The target was the 3-methylcrotonyl-CoA carboxylase alpha subunit/acetyl-CoA carboxylase biotin carboxyl carrier protein from Tepidiforma.

Target sequence, possibly a single domain: MPNELHSPMTGTIKEVLTRPGDHIEPGRELFVVESMKMELPIEAEVAGTVAEVLVSAGERVEQGQPLLRLA

Starting antibody Fv: VH: QLQLQESGPGLVKPSETLTLTCTVSGGSIKERGYFWVWIRQPPGKGLEWIGHISDSGTPNYNPSLKSRVTVSVDTSKNQFSLKLNSVAATDTALYYCARARFVSGQILFKIWGQGTLVTVSS VL: QSALTQPASVSGSPGQSITISCTGTSSDVEGYNDVSWYQQHPGKAPELMIYKNSIRLSGVSDRFSGSKSGNTASLTISGLQAEDEADYYCSSTTSSYLTVFGGGTKLTVL

Predicted structure:
């Protein structure tokens, strides 16, 4: 499996808080998603280096959609 | 260290309204990404989630209690509250407040108050 | 509408392994309804131990492990010790951000 972070919910990306080259650790906030009028952080679950960010602010995402890939 | 303390009456008469307050210390109730939660446990029984309110002010409630429950925040006092209308003996329980965080699709209750017992009795 | 079903009690002797089950309906286990586990000692507030079926919080002994298969999540405690005697609750978050607790399981260490 590719090392991907997937959206835990359907919603709209409000913020992208990471970019390619960033080193991340569990608990690092990576995105903010708006879902059902709540703004919810999406956090890293594993350590790694971000290879690619697959979404942009303003983009609608579905539950399970990949948001980033790790190197 | 963030701490939570429940306060309110220990005894409430049937048909009246129960009001409990949770005071937050060592942190801000306005901090983004947290949910402020009420959970109860009748004596000798299991946990029942009552409801929560998000940092943005959006509440969600247990469908079985929704018609009687309000959760609210007072940011100026760094507190959140539970109002439960029309109480009955079955509302006798230990009431906890908690702070929760949304992690990986789950609302996780990481910090709990010590609980306050509320008895509904004539 | 979903309920999480746990056995009311389990028991084991020191040094043994025991497993506590948590079974949801098919709508609760649609592949995105991960389970968390809480431990509650008598007179104390519950404490979160495991989330996303199997991820232990920092400070939780590796004697505690979690898994999920189909509609059933499991908490396994190996090398059972007297201090493991407690009530255990599973929990899940619905797609509407509602919390569901299982009915709880009392673990007795014989």
């Amino acid at each position: 499996m590719p090392n991907e972070l997937h959206s835990p919910m359907t919603g709209t990306i409000k913020e992208v808080l990471t970019r390619p080259g960033d080193h991340i650790e569990p608990g690092r906030e990576l995105f903010v998603v708006e879902s059902m009028k709540m703004e919810l952080p999406i956090e890293a679950e594993v350590a790694g280096t971000v290879a690619e960010v697959l979404v942009s602010a303003g983009e609608r995402v579905e539950q399970g959609q990949p948001l980033l890939r790790l190197a | 260290q963030l701490q939570l303390q429940e306060s309110g009456p220990g005894l409430v008469k049937p048909s009246e309204t129960l009001t409990l307050t949770c005071t937050v210390s060592g942190g801000s109730i306005k901090e983004r990404g947290y949910f402020w939660v009420w959970i109860r446990q009748p004596p000798g029984k299991g946990l029942e989630w009552i409801g929560h309110i998000s940092d943005s002010g959006t509440p969600n409630y247990n469908p079985s209690l929704k018609s009687r429950v309000t959760v609210s925040v007072d940011t100026s006092k760094n507190q959140f509250s539970l109002k439960l209308n029309s109480v009955a003996a079955t509302d006798t329980a230990l009431y906890y407040c908690a702070r929760a965080r949304f992690v990986s699709g789950q609302i996780l209750f990481k910090i709990w108050g010590q609980g306050t017992l509320v008895t509904v009795s004539s | 509408q979903s309920a999480l079903t746990q056995p009311a009690s389990v028991s084991g002797s020191p040094g043994q392994s025991i497993t506590i089950s948590c079974t949801g309906t098919s709508s609760d286990v649609e592949g995105y309804n991960d389970v968390s586990w809480y431990q509650q000692h008598p007179g104390k507030a519950p404490e979160l131990m495991i989330y996303k079926n199997s991820i232990r919080l920092s400070g939780v002994s590796d004697r505690f492990s979690g898994s999920k298969s189909g509609n059933t999540a499991s908490l396994t405690i190996s090398g059972l010790q007297a201090e493991d005697e407690a009530d255990y609750y599973c929990s899940s978050t619905t797609s509407s951000y509602l919390t569901v607790f299982g009915g709880g399981t009392k673990l007795t260490v014989l």

Every structure and binding effect described here was computed rather than measured.

The first variant changed VH Arg101 to Ser in CDR-H3 (numbering is sequential along each chain). The starting design, which served as the reference, had no reliable placement on the target, so the arginine's partners were unknown. The variant ranked worse. It could not be placed reliably either, leaving no contacts to explain the result.

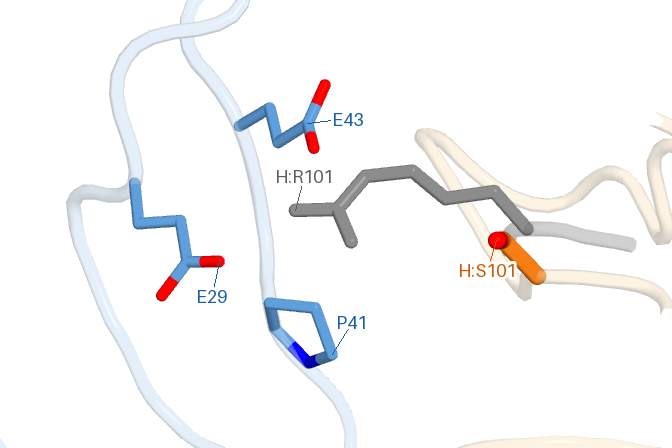
VH Arg101 to Ser, with the old side chain in gray, the new one in orange, and target Glu29, Pro41 and Glu43 in blue. In every panel, a dashed line is a polar contact in that particular model; some don't hold up in repeat predictions, and the text doesn't count them.

The second variant combined VH Phe35 to Arg in CDR-H1, VH Ser104 to Gly in CDR-H3 and VL Tyr97 to Arg in CDR-L3, all at positions without established contacts. Predicted binding was weaker. The pose remained uncertain, and no single mutation could be blamed.

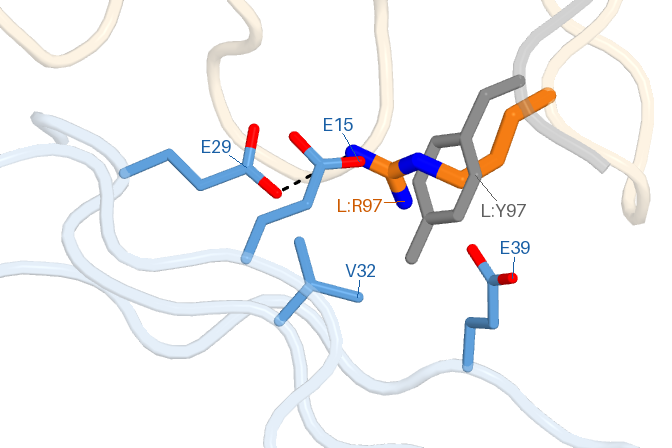
VL Tyr97 to Arg near target Glu15, Glu29, Val32 and Glu39, with the reference laid onto the new pose.

Next, VH Arg32 to Lys in CDR-H1 was joined by VH Arg101 to Glu and Phe102 to Ser in CDR-H3, again with the original partners unknown. The combination was predicted to be damaging. It reversed a charge and removed an aromatic ring, but no dependable structure showed whether either mattered.

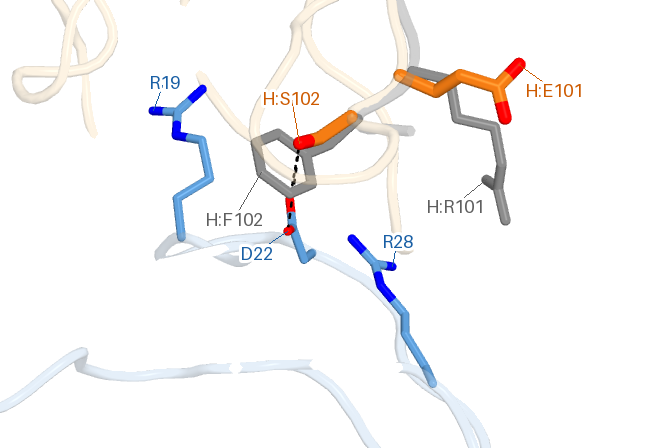
VH Phe102 to Ser and Arg101 to Glu near target Arg19, Asp22 and Arg28, with the reference overlaid on the new pose.

VL Lys52 to Glu reversed the charge of a CDR-L2 residue whose contacts were undefined. This variant ranked worse than the reference, and its binding mode stayed unresolved.

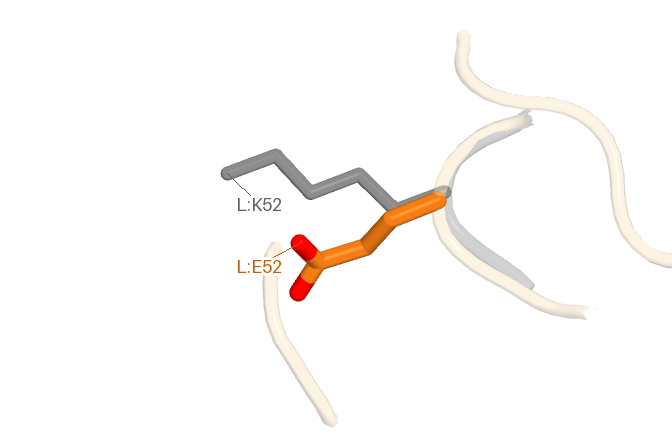
VL Lys52 to Glu, with the reference overlaid on the new pose and no target residue close enough to draw.

VH Arg101 to Phe put an aromatic ring at a position still without known partners. The mutation was predicted to diminish binding. No trustworthy pose emerged, although the losses with both serine and phenylalanine suggested a role for the positive charge.

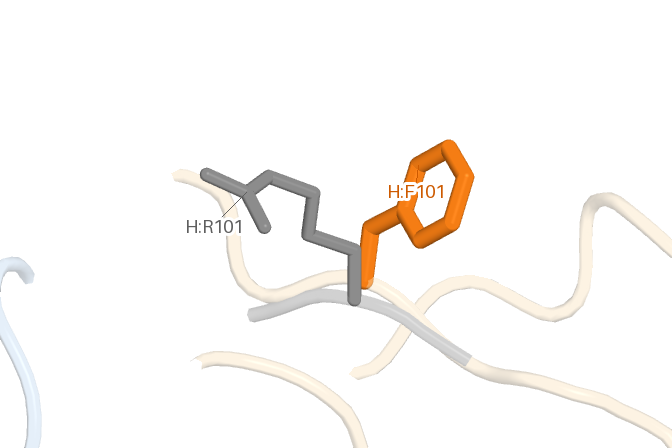
VH Arg101 to Phe, with the reference superposed on the new pose and no target residue within drawing range.

VH Ser104 to Lys exchanged a small hydroxyl side chain, with no assigned contacts, for a long cationic one. Predicted binding was weaker, and the complex was too uncertain to show why.

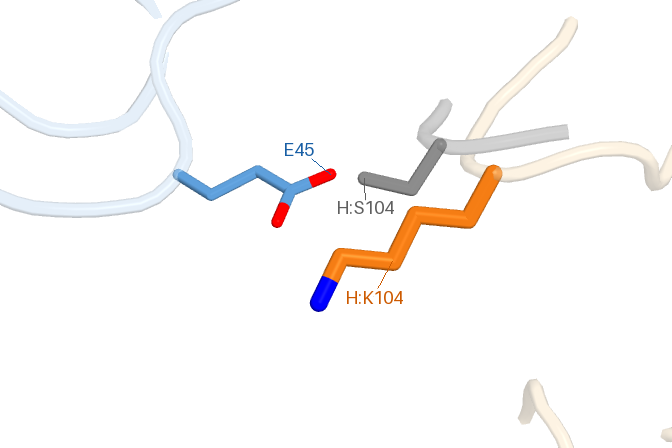
VH Ser104 to Lys beside target Glu45.

Another variant carried VH Phe35 to Tyr, VH Phe102 to Trp and, in CDR-L1, VL Tyr32 to Leu. What the original rings touched was unknown. Together the mutations were predicted to be damaging, with no settled pose and no way to separate their effects.

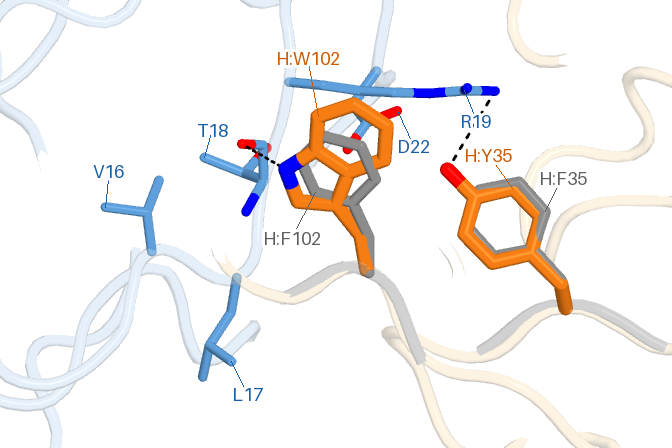
VH Phe102 to Trp and Phe35 to Tyr near target Val16, Leu17, Thr18, Arg19 and Asp22, with the reference laid onto the new pose.

VH Phe35 to Tyr was then combined with VH Thr58 to Ser in CDR-H2 and VH Ser104 to Phe, none of these positions having defined partners. The variant ranked worse. Its placement was too doubtful to supply a reason.

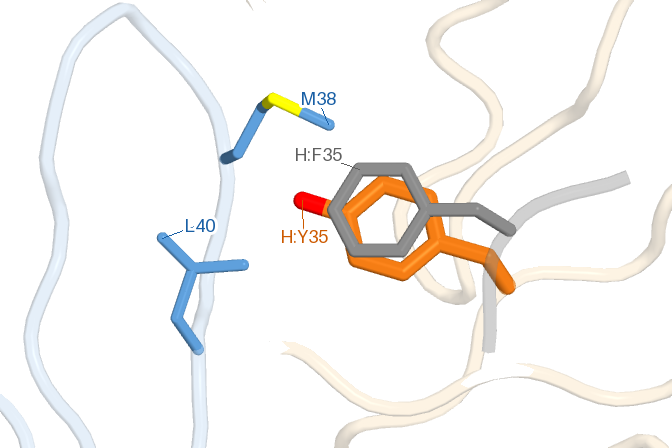
VH Phe35 to Tyr with target Met38 and Leu40.

VH Gly105 to Glu added an acidic side chain at a CDR-H3 position of unknown surroundings. It was predicted to diminish binding. The pose stayed uncertain, so lost backbone freedom or repulsion from the acidic target could only be guesses.

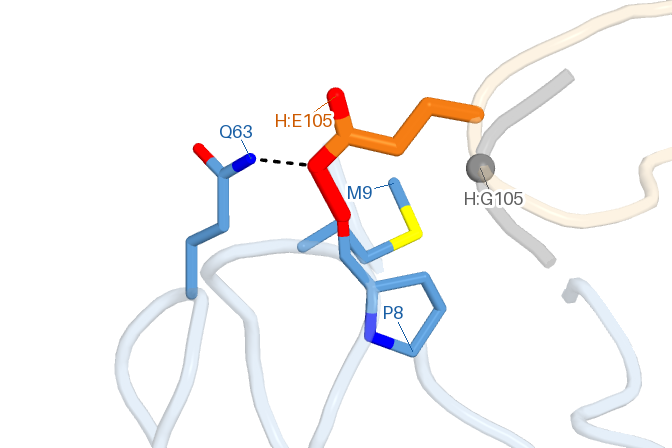
VH Gly105 to Glu with target Pro8, Met9 and Gln63.

VL Tyr97 to Phe removed the hydroxyl from a CDR-L3 ring whose partners were undefined. The variant ranked far better and became the reference. The antibody now adopted a well-defined pose, with VL Phe97 lying against target Ser35, Met36, Met38 and Leu40. A nonpolar ring plausibly suited this methionine-rich patch, but without a reliable earlier pose the contacts could not explain why losing the hydroxyl helped so much.

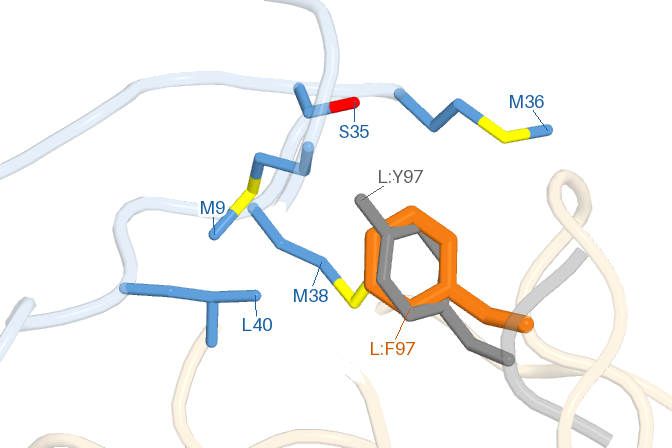
VL Tyr97 to Phe among target Met9, Ser35, Met36, Met38 and Leu40.

On this background came VH Gly33 to Phe in CDR-H1, where the glycine had only grazed target Pro41. The modelled interface improved greatly, and the mutation was carried forward. The new ring rested on target Glu29, Val32, Glu39, Leu40 and Pro41, while neighbouring VH Arg32 switched its salt bridge from target Glu29 to Glu39. The likely benefit was burial of strand surface that glycine, lacking a side chain, had left uncovered.

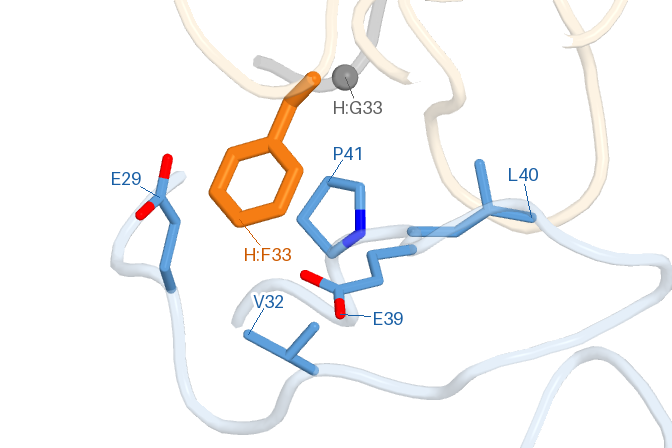
VH Gly33 to Phe with target Glu29, Val32, Glu39, Leu40 and Pro41.

VH Ser54 to Tyr enlarged a CDR-H2 residue that sat against target Met38. The mutation was predicted to be tolerated, with no clear gain, and was not kept. The tyrosine contacted target Met38, Glu39 and Leu40 and hydrogen-bonded to the Glu39 backbone. However, VH Phe33 lost contact with target Leu40, and VH Ser56 and Thr58 lost their hydrogen bonds to the backbone of target Lys37. Gains and losses apparently cancelled.

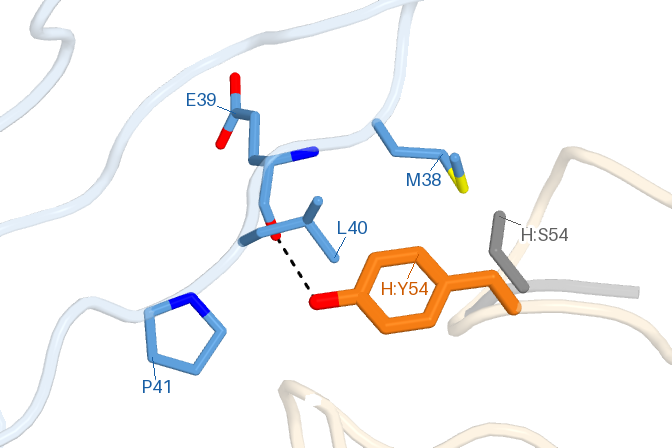
VH Ser54 to Tyr with target Met38, Glu39, Leu40 and Pro41.

VH Phe33 to Tyr added a hydroxyl to the ring covering target Glu29, Val32, Glu39, Leu40 and Pro41. The modelled interface deteriorated, so phenylalanine stayed. The tyrosine hydrogen-bonded to target Glu29 but no longer lay on Val32, and the salt bridge from VH Arg101 to target Glu29 disappeared. The new hydrogen bond probably did not repay the lost ion pair and nonpolar contact.

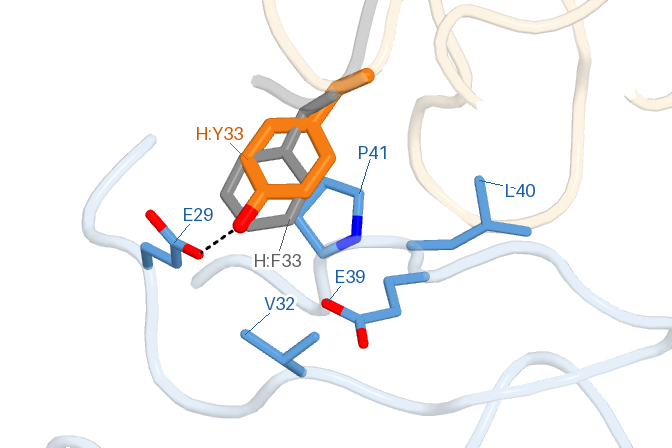
VH Phe33 to Tyr with target Glu29, Val32, Glu39, Leu40 and Pro41.

VH Phe102 to Met replaced the CDR-H3 ring that touched target Pro8, Met9 and Leu40. Predicted binding was about the same, and the reference stood. The methionine retained only the contact with target Met9, suggesting that a flexible hydrophobic side chain there could do much of the ring's work.

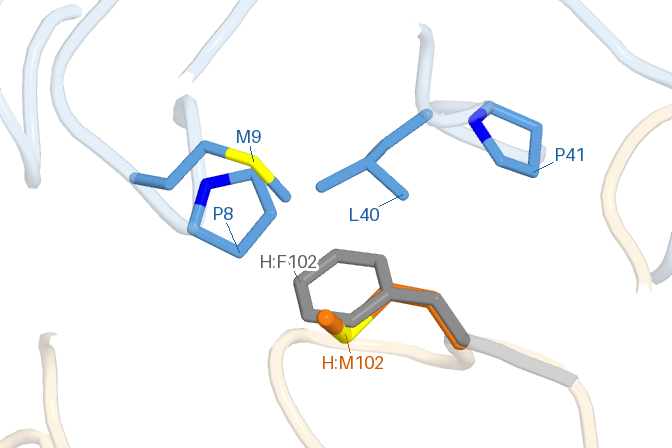
VH Phe102 to Met with target Pro8, Met9, Leu40 and Pro41.

VL Asn33 to Lys altered a CDR-L1 residue that made no consistent contact with the target. The variant ranked level with the reference and was not adopted. The lysine found no lasting partner either, so its charge was probably too remote to matter.

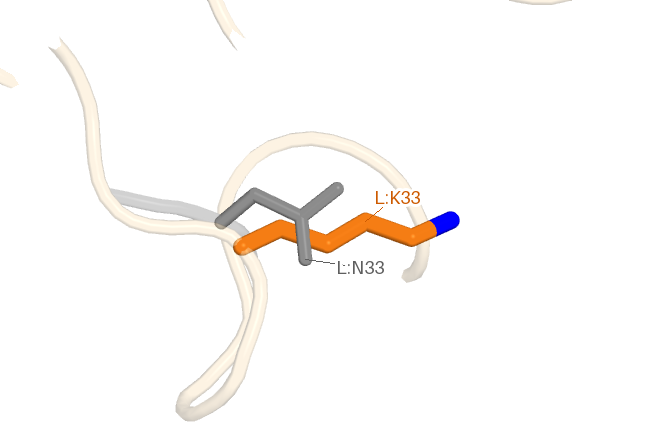
VL Asn33 to Lys, with no target residue near enough to draw.

The next variant combined VH Ser54 to Tyr, VH Asp55 to Ser and VL Phe97 to Tyr. In the reference, VH Ser54 touched target Met38, its CDR-H2 neighbour Asp55 brushed target Glu39, and VL Phe97 covered target Ser35, Met36, Met38 and Leu40. The combination was predicted to boost binding and became the reference.

VH Tyr54 again lay along target Met38, Glu39 and Leu40 and bonded to the Glu39 backbone, while VH Ser55 had no persistent contact. VL Tyr97 kept the phenylalanine's packing and added a hydrogen bond to target Ser35. VH Phe33 drew away from target Glu39 and Leu40, and VH Ser56 lost its bond to the target Lys37 backbone, but this time VH Thr58 kept its own. That surviving bond, the new bond to Ser35, or removal of a negative charge near target Glu39 may have helped. VH Tyr54 alone had been neutral, and the other mutations were not isolated on this background, so none could take the credit.

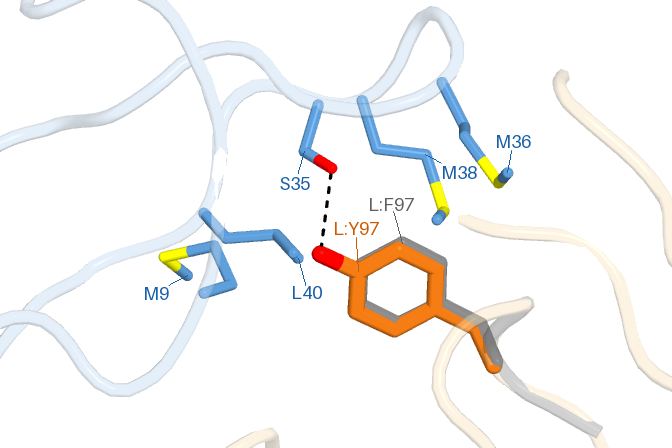
VL Phe97 to Tyr among target Met9, Ser35, Met36, Met38 and Leu40.

This last variant was the best overall, ranking far better than the start and giving a confidently modelled interface. Its net mutations were VH Gly33 to Phe, Ser54 to Tyr and Asp55 to Ser, since VL position 97 had returned to tyrosine.

Final design: VH: QLQLQESGPGLVKPSETLTLTCTVSGGSIKERFYFWVWIRQPPGKGLEWIGHIYSSGTPNYNPSLKSRVTVSVDTSKNQFSLKLNSVAATDTALYYCARARFVSGQILFKIWGQGTLVTVSS VL: QSALTQPASVSGSPGQSITISCTGTSSDVEGYNDVSWYQQHPGKAPELMIYKNSIRLSGVSDRFSGSKSGNTASLTISGLQAEDEADYYCSSTTSSYLTVFGGGTKLTVL

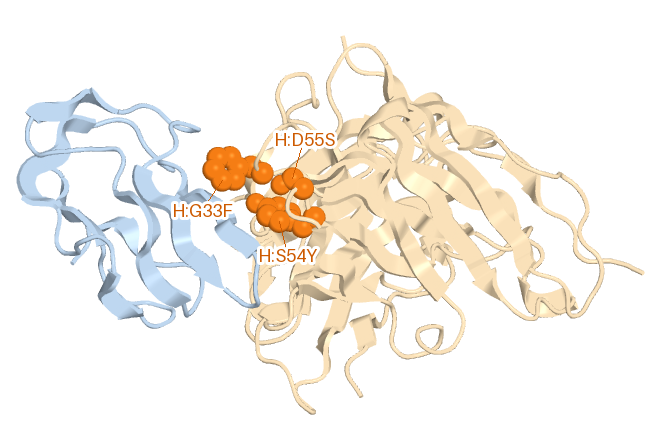
The whole final complex, with the target in pale blue, the binder in pale orange and the side chains that differ from the start as orange spheres.

Overall, the predictions favored aromatic cover over the target's exposed nonpolar surface. The clearest case was VH position 33, over target Val32 and Pro41, where phenylalanine outranked both glycine and tyrosine. VH Phe35, VH Tyr54 and VL Tyr97 gathered around target Met38 and Leu40, and VL Ser96 touched target Met36. VL position 97 accommodated phenylalanine or tyrosine, apparently depending on the rest of the design, while VH position 102 accepted phenylalanine or methionine against target Met9.

Around this core, the favored model paired basic side chains with target glutamates: VH Arg32 with Glu15 and Glu39, VH Arg101 with Glu29 and Glu43, and VL Lys52 with Glu45. Small hydroxyl-bearing residues added hydrogen bonds, VH Thr58 to the target Lys37 backbone and VH Ser104 to target Glu45. In hindsight, these contacts may account for several early losses. The predictions argued against giving up the positive charge at VH 101 or VL 52, enlarging VH Ser104, placing an acid at VH 105, or gaining a hydrogen bond at the cost of a salt bridge. Nor did they reward positive charge for its own sake, since lysine was neutral at VL 33 and damaging at VH 104.